# Nanobody mutations against dynein light chain

The target is a eukaryotic dynein light chain: MTDHTKAIVKNADMPEDMQQKAVDIAKDAMEQFSIEKDIAAHLKKAFDKEYSPTWHCVVGRNFGSYVTHESKHFIYFYMGQVAILLFKSG

The starting nanobody, numbered sequentially along the chain: QVQLVETGGGLVQPGGSLRLSCTASGFTFSEETMTWYRQAPGKQRELVAVIRGKTGRPNYTDSVRGRFTISRDNTKNMVYLQMNSLKPEDTAVYYCNVITRNSWGQGTQVTVSS

Structure prediction before any mutation:
């Protein structure tokens, strides 16, 4: 990981180890995929598999959001200029 | 199921070297990004190095860049971390991991002390 792609957690209701996995998986996805939809799919699928369904993920720039999430299953963070919303609801 | 076994830790003086090994099973090793994490007492586990399965491309956190080298052997399902120029701040339990998984081995203790 380089300092050029720094993660900044803006809002989280999530255990610290799970937050770290979200950040680490996001870094990996952004090195593999350039399309925001594919980055989001990668995160969502990884979290469904490891932390049980149903996760939702939005990746992009300049978006607003208002979601309902399960307690301890929400993170909103930046990877550089890209915002990532990841939460469990369902 | 994912199984990870770390070895090679020990006590070493500042400026010394150690080589960590990780034996992995229970997944398609050659396709997964493998990682080394470390956790010092009272601190969160932090990602130290990654190596991608498909490209073999390594990457490192800044505090270890130039001192540590991650490598892999897909024929043996092994990941390695060569640690040179060790510093007291490198003291931690080191874990290998599949980046997308939350399955952990026991780790291997590295202690850098004079």
């Amino acid at each position: 990981m380089t300092d050029h792609t720094k993660a900044i957690v803006k809002n989280a209701d999530m255990p610290e180890d799970m937050q770290q996995k979200a950040v680490d998986i996001a870094k990996d996805a952004m090195e593999q995929f350039s399309i925001e939809k594919d980055i989001a799919a990668h995160l969502k699928k990884a979290f469904d598999k490891e932390y049980s369904p149903t996760w939702h993920c939005v990746v992009g720039r300049n978006f607003g959001s208002y979601v309902t999430h399960e307690s301890k299953h929400f993170i909103y963070f930046y990877m550089g200029q890209v915002a990532i919303l990841l939460f469990k609801s369902g | 199921q994912v199984q990870l076994v770390e070895t090679g830790g020990g006590l070493v003086q500042p400026g010394g070297s150690l080589r960590l090994s990780c034996t992995a099973s229970g997944f398609t090793f050659s396709e997964e990004t493998m990682t080394w994490y470390r956790q010092a007492p009272g601190k969160q586990r932090e990602l130290v190095a990654v190596i991608r399965g498909k490209t073999g491309r390594p990457n490192y956190t800044d505090s270890v860049r130039g001192r540590f080298t991650i490598s892999r052997d897909n024929t043996k399902n092994m990941v390695y971390l060569q640690m040179n120029s060790l510093k007291p701040e490198d003291t931690a339990v080191y874990y290998c991991n599949v980046i997308t998984r939350n399955s952990w081995g026991q780790g291997t203790q590295v202690t850098v002390s004079s």

All structures and binding outcomes here are computed predictions rather than measurements.

## V to A at position 50, S to I at position 103

This double mutant is classed as affinity-neutral in the prediction, so the starting design remains the reference. In CDR2, V50 only grazes the target's M1, and alanine makes no steady contact. In CDR3, serine and isoleucine alike just brush the target's E50. Both positions appear peripheral.

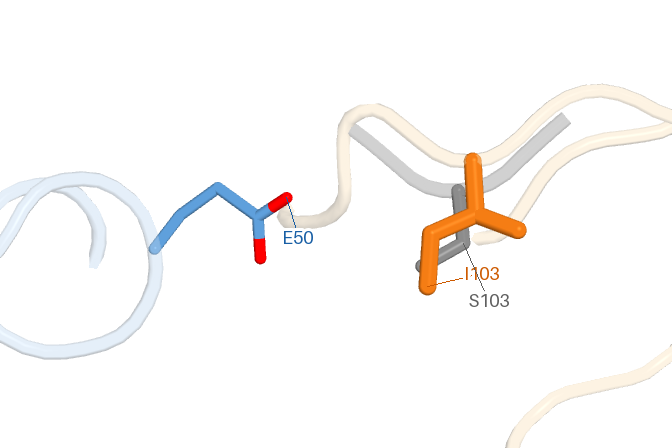
S to I at position 103 beside the target's E50, with the old side chain gray, the new one orange and target residues blue. The close-ups each come from a single predicted structure, whose polar contacts are dashed; the text goes by what most predictions agree on, which may be fewer bonds.

## N to W at position 59

With this mutation, binding is expected to decrease relative to the reference. N59, in CDR2, lies against the target's M1 and hydrogen-bonds to its backbone. The variant cannot be placed reliably, perhaps because the bulky indole cannot replace that small polar contact in this setting.

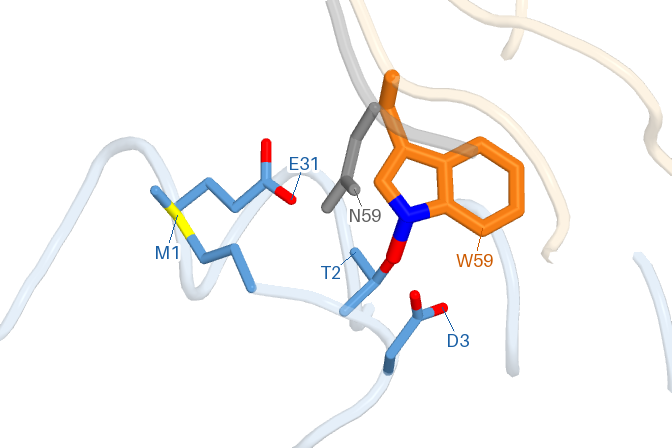
N to W at position 59, with the target's M1, T2, D3 and E31.

## R to F at position 52, N to K at position 102

Grafting this pair onto the reference improves its predicted grip, and the variant becomes the new reference. In CDR2, R52 forms salt bridges with the target's D28 and E31. Phenylalanine gives these up and rests against the same helical residues, while the binder's K54 gains contact with the target's Q32, and its T55 hydrogen-bonds to E31.

In CDR3, K102 keeps the asparagine's contacts with the target's E50 and Y51 and adds a hydrogen bond to the E50 backbone. This variant alone cannot divide the credit between the mutations.

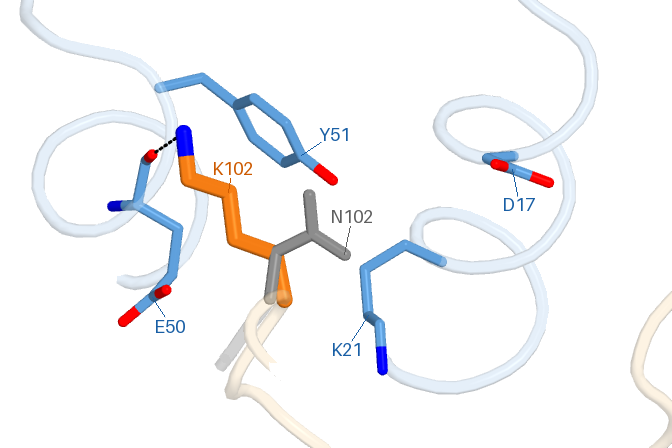
N to K at position 102, with the target's D17, K21, E50 and Y51.

## I to Y at position 99

This mutant is predicted to be strongly affinity-reducing. I99, in CDR3, hydrogen-bonds through its backbone to the target's K21 and nestles against D24 and D28. Tyrosine yields no trustworthy complex, suggesting that its long ring does not fit there.

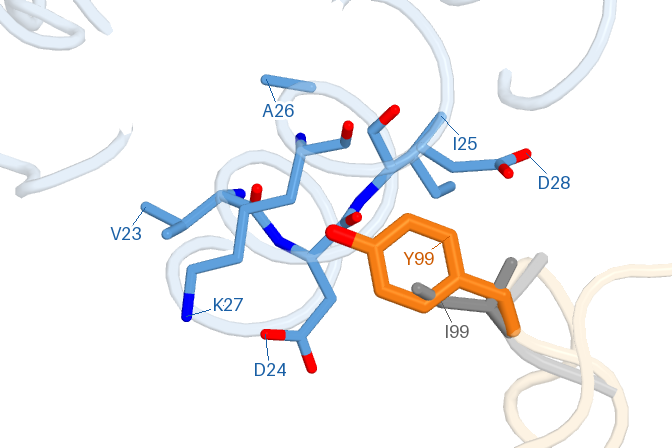
I to Y at position 99, overlaid on the reference pose, with target residues V23 to D28.

## I to V at position 99

With valine here, binding is expected to fall steeply, and no reliable pose emerges. Valine keeps the branching and hydrophobicity but is one carbon shorter, so the binder may need isoleucine's full reach toward the target's D24 and D28.

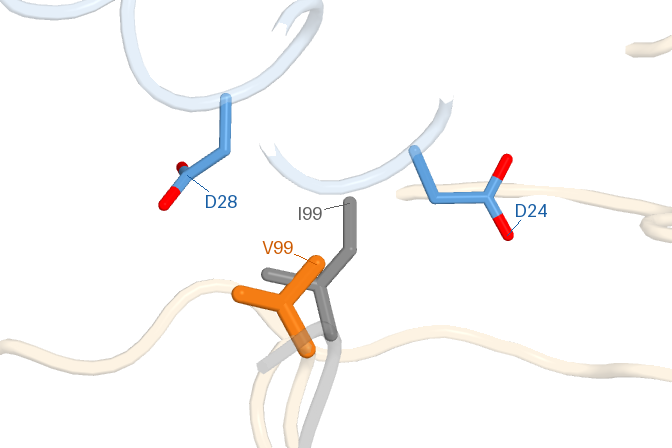
I to V at position 99, overlaid on the reference pose, with the target's D24 and D28.

## I to Q at position 99

Introducing glutamine greatly loosens the predicted grip, leaving the binding mode uncertain. An amide could in principle hydrogen-bond to the target's aspartates, yet the site seems to prefer isoleucine's particular nonpolar shape.

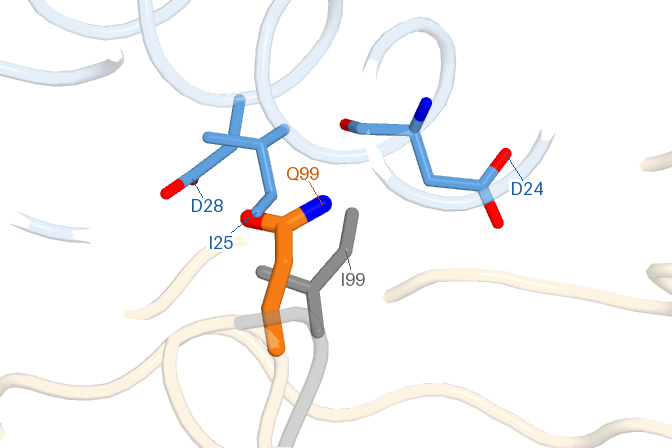
Q in place of I at position 99, overlaid on the reference pose, with the target's D24, I25 and D28.

## T to A at position 33, I to W at position 99

The prediction classes this pair as sharply affinity-reducing, with no dependable pose. Alanine removes the CDR1 hydroxyl that hydrogen-bonds to the target's D28, while tryptophan puts a large ring where isoleucine meets D24 and D28. Either could be responsible.

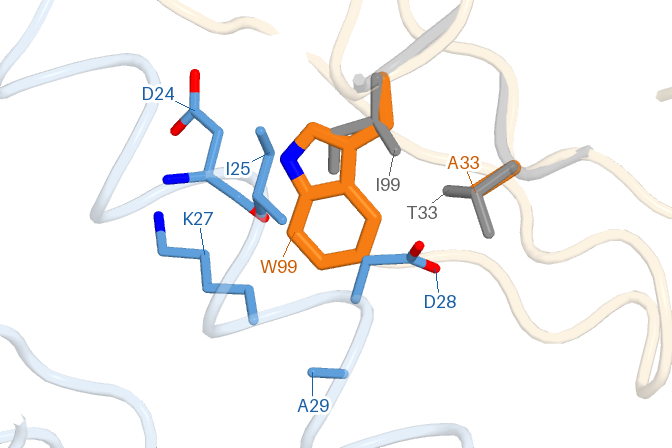
I to W at position 99 and T to A at position 33, overlaid on the reference pose, with the target's D24, I25, K27, D28 and A29.

## R to M at position 57, R to K at position 101

Once both mutations are made, binding is expected to drop far below the reference, and the placement becomes unreliable. Methionine cannot keep the salt bridge from R57, in CDR2, to the target's E31. Lysine retains the charge of R101, in CDR3, whose backbone hydrogen-bonds to the target's K21. Their effects cannot be separated.

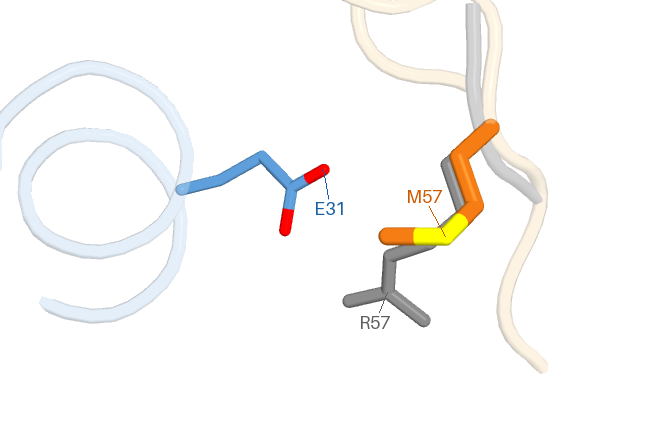
R to M at position 57, overlaid on the reference pose, with the target's E31.

## F to L at position 52, I to T at position 99

Grafting these on greatly weakens the modelled grip and gives no convincing complex. Leucine removes the flat ring lying on the target's D28 and E31, and threonine is shorter and more polar than isoleucine. Given the valine result, position 99 could account for the loss, so leucine is hard to judge.

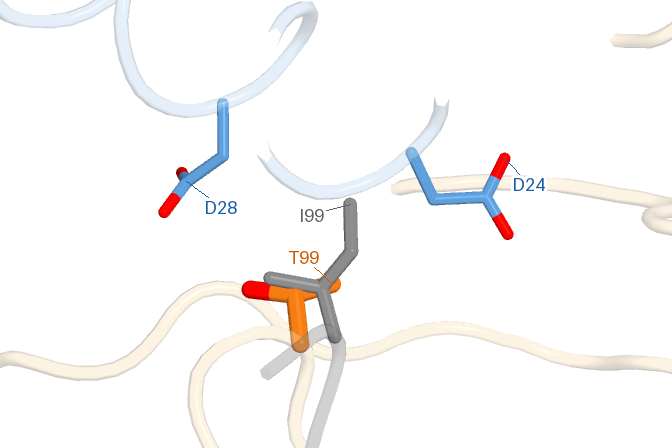
I to T at position 99, overlaid on the reference pose, with the target's D24 and D28.

## F to R at position 52

This reversion is predicted to be strongly affinity-reducing. Arginine regains its salt bridges to the target's D28 and E31, but the binder's K54 and T55 lose their contacts with Q32 and E31. Because K102 stays, this isolates the value of phenylalanine, which probably lets the rest of CDR2 settle against the helix.

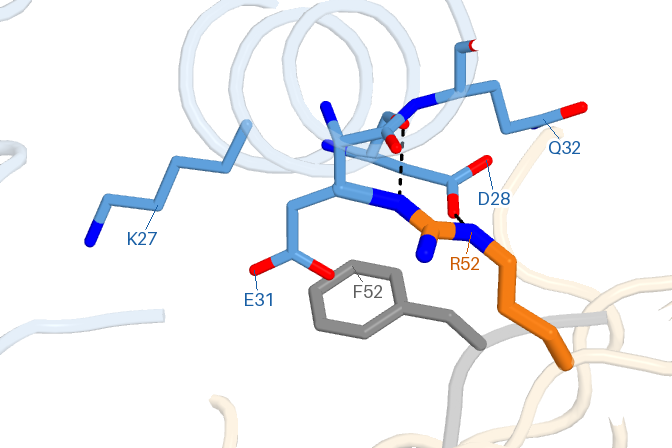
F to R at position 52, with the target's K27, D28, E31 and Q32.

## R to Q at position 101

With glutamine here, binding is expected to decrease greatly. The backbone hydrogen bond to the target's K21 survives, so the contacts do not explain the loss. Arginine may help shape CDR3 or offer longer-range attraction to this largely acidic surface.

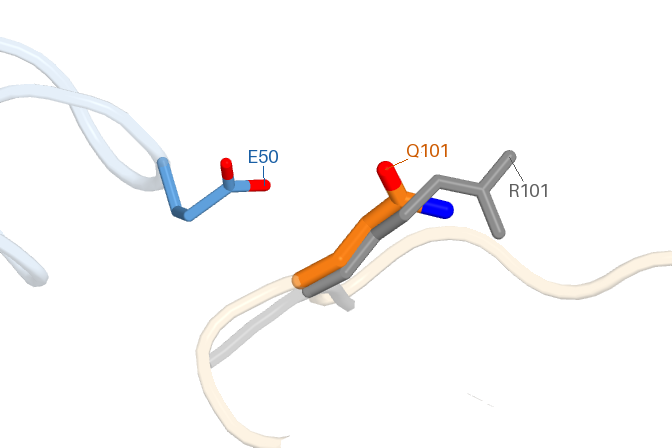
R to Q at position 101, beside the target's E50.

## N to W at position 59, with F52 and K102 present

Grafting tryptophan onto the current reference greatly improves its predicted grip, and this variant becomes the reference. In this background N59 no longer bonds to the target's M1 and merely skims D3, leaving little to lose. W59 lies against the target's D3 and K27, whose long aliphatic stem suits an aromatic face.

The binder's F52 now reaches K27 too, and the backbone of framework residue R45 hydrogen-bonds to the target's Q20. The mutation that was unfavorable in the starting design thus helps here, presumably because the intervening changes altered how CDR2 sits.

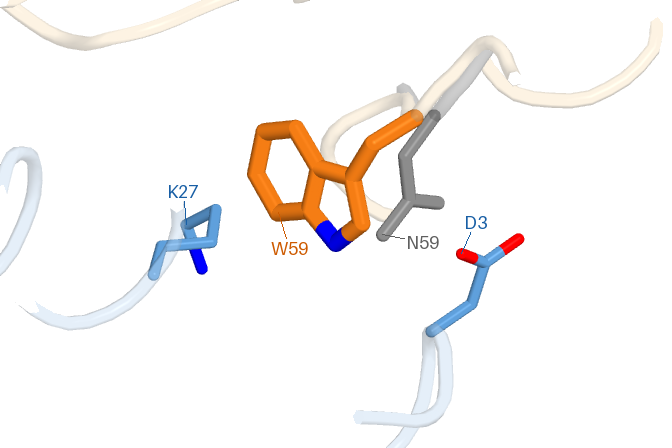
N to W at position 59, with the target's D3 and K27.

## F to D at position 52

This mutant is classed as heavily affinity-reducing in the prediction, with no credible pose. Aspartate gives up the ring's contact with the target's K27, D28 and E31, and its charge is probably repelled by the latter two.

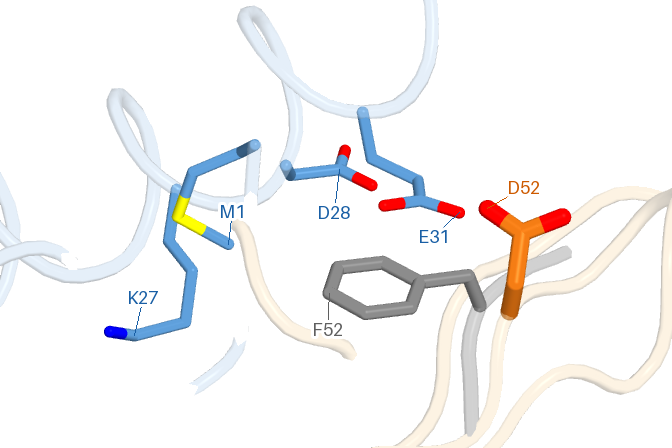
F to D at position 52, overlaid on the reference pose, with the target's M1, K27, D28 and E31.

## F to K at position 52, R to Y at position 101

With this pair, binding is expected to fall far, and the pose is unresolved. Lysine replaces the ring on the target's K27, D28 and E31, while tyrosine removes the charge beside the backbone bond to K21. Both positions have proved sensitive alone, so neither can be singled out.

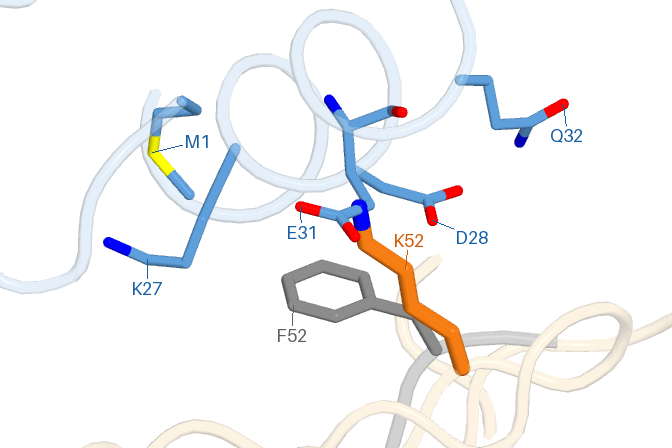
F to K at position 52, overlaid on the reference pose, with the target's M1, K27, D28, E31 and Q32.

## F to Y at position 52

Adding this hydroxyl loosens the predicted grip. The ring still covers the target's K27, D28 and E31. The binder's W59 gains a hydrogen bond to the target's D3 backbone, but its R45 loses the one to Q20. The hydroxyl may nudge the binder into a less favorable position.

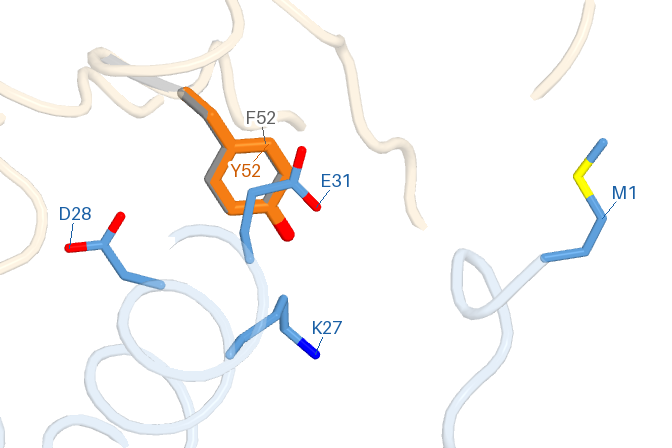
F to Y at position 52, with the target's M1, K27, D28 and E31.

## T to A at position 55, R to L at position 101

The prediction marks this variant as strongly affinity-reducing and offers no firm placement. Alanine cannot make T55's hydrogen bond to the target's E31, and leucine replaces the arginine whose backbone bonds to K21. Losing that arginine may be enough, so T55's own contribution remains open.

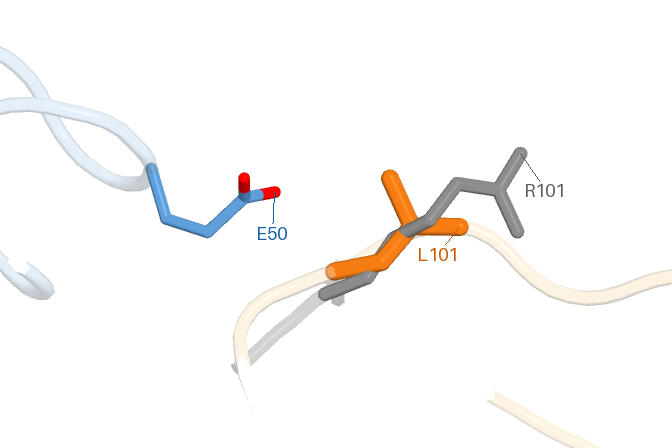
R to L at position 101, overlaid on the reference pose, with the target's E50.

## I to V at position 99, R to A at position 101

Once these are combined, binding is expected to decline steeply, again without a reliable complex. Both shorten CDR3 residues whose backbones hold the target's K21, and valine has less reach toward D24 and D28. This agrees with the single mutations at both positions.

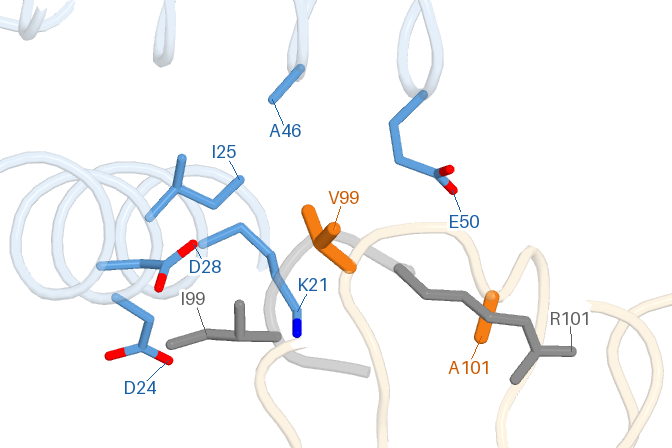
I to V at position 99 and R to A at position 101, overlaid on the reference pose, with the target's K21, D24, I25, D28, A46 and E50.

## P to E at position 58, V to I at position 98

Grafting these on leaves the predicted grip about unchanged, and the reference stays. Before and after, position 58 in CDR2 only grazes the target's D3, and position 98 in CDR3 only grazes K21. Such marginal contact probably explains the tolerance.

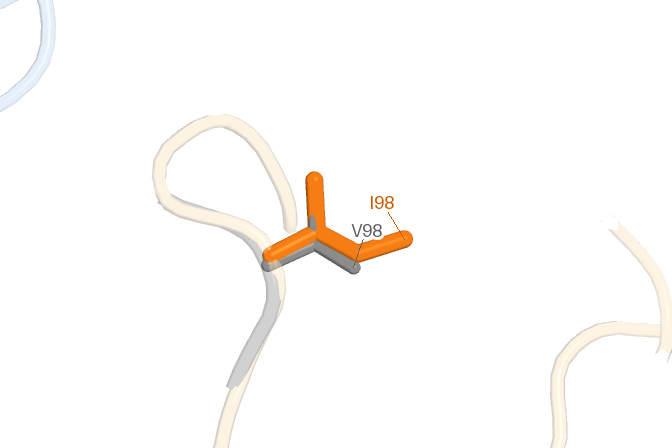
V to I at position 98, with no target residue close enough to be drawn.

## The final design and what the target favors

The best design carries R to F at position 52, N to W at position 59 and N to K at position 102. It has a confidently modelled interface and is predicted to bind far better than the start.

Its sequence: QVQLVETGGGLVQPGGSLRLSCTASGFTFSEETMTWYRQAPGKQRELVAVIFGKTGRPWYTDSVRGRFTISRDNTKNMVYLQMNSLKPEDTAVYYCNVITRKSWGQGTQVTVSS

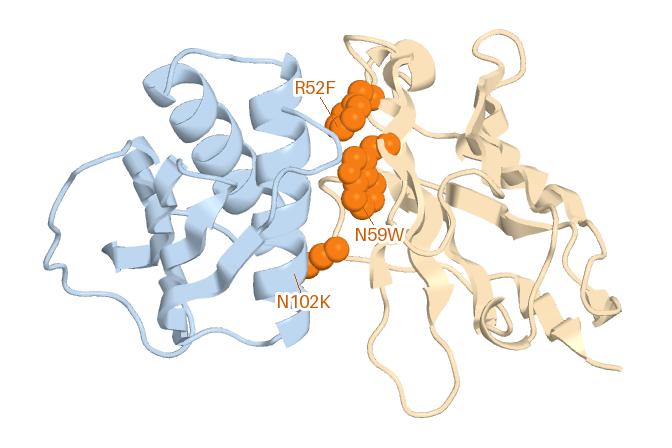
The final complex, target pale blue and binder pale orange, with side chains that differ from the start as orange spheres.

The predictions favor a binder that covers the target's helical face from Q20 to Q32. Acidic as it is, this face prefers phenylalanine at binder position 52, across the target's K27, D28 and E31. With F52 and K102 in place, it also favors tryptophan at 59, against the target's D3 and K27.

In CDR3, the predictions favor isoleucine at 99 and arginine at 101, whose backbones hold the target's K21. K102 meets the target's E50 and Y51, though its own benefit is not established. Polar binder residues complete the modelled interface: T33 bonds to the target's D28, Y37 to K21 and D24, T55 to E31, and R57 to D3 and E31. None of these is tested alone.

The changes to avoid are a charge or added hydroxyl at binder position 52 and replacement of I99 or R101, even by something similar. Binder positions 50, 58, 98 and 103 appear more forgiving, but the pairs tried there bring no predicted gain.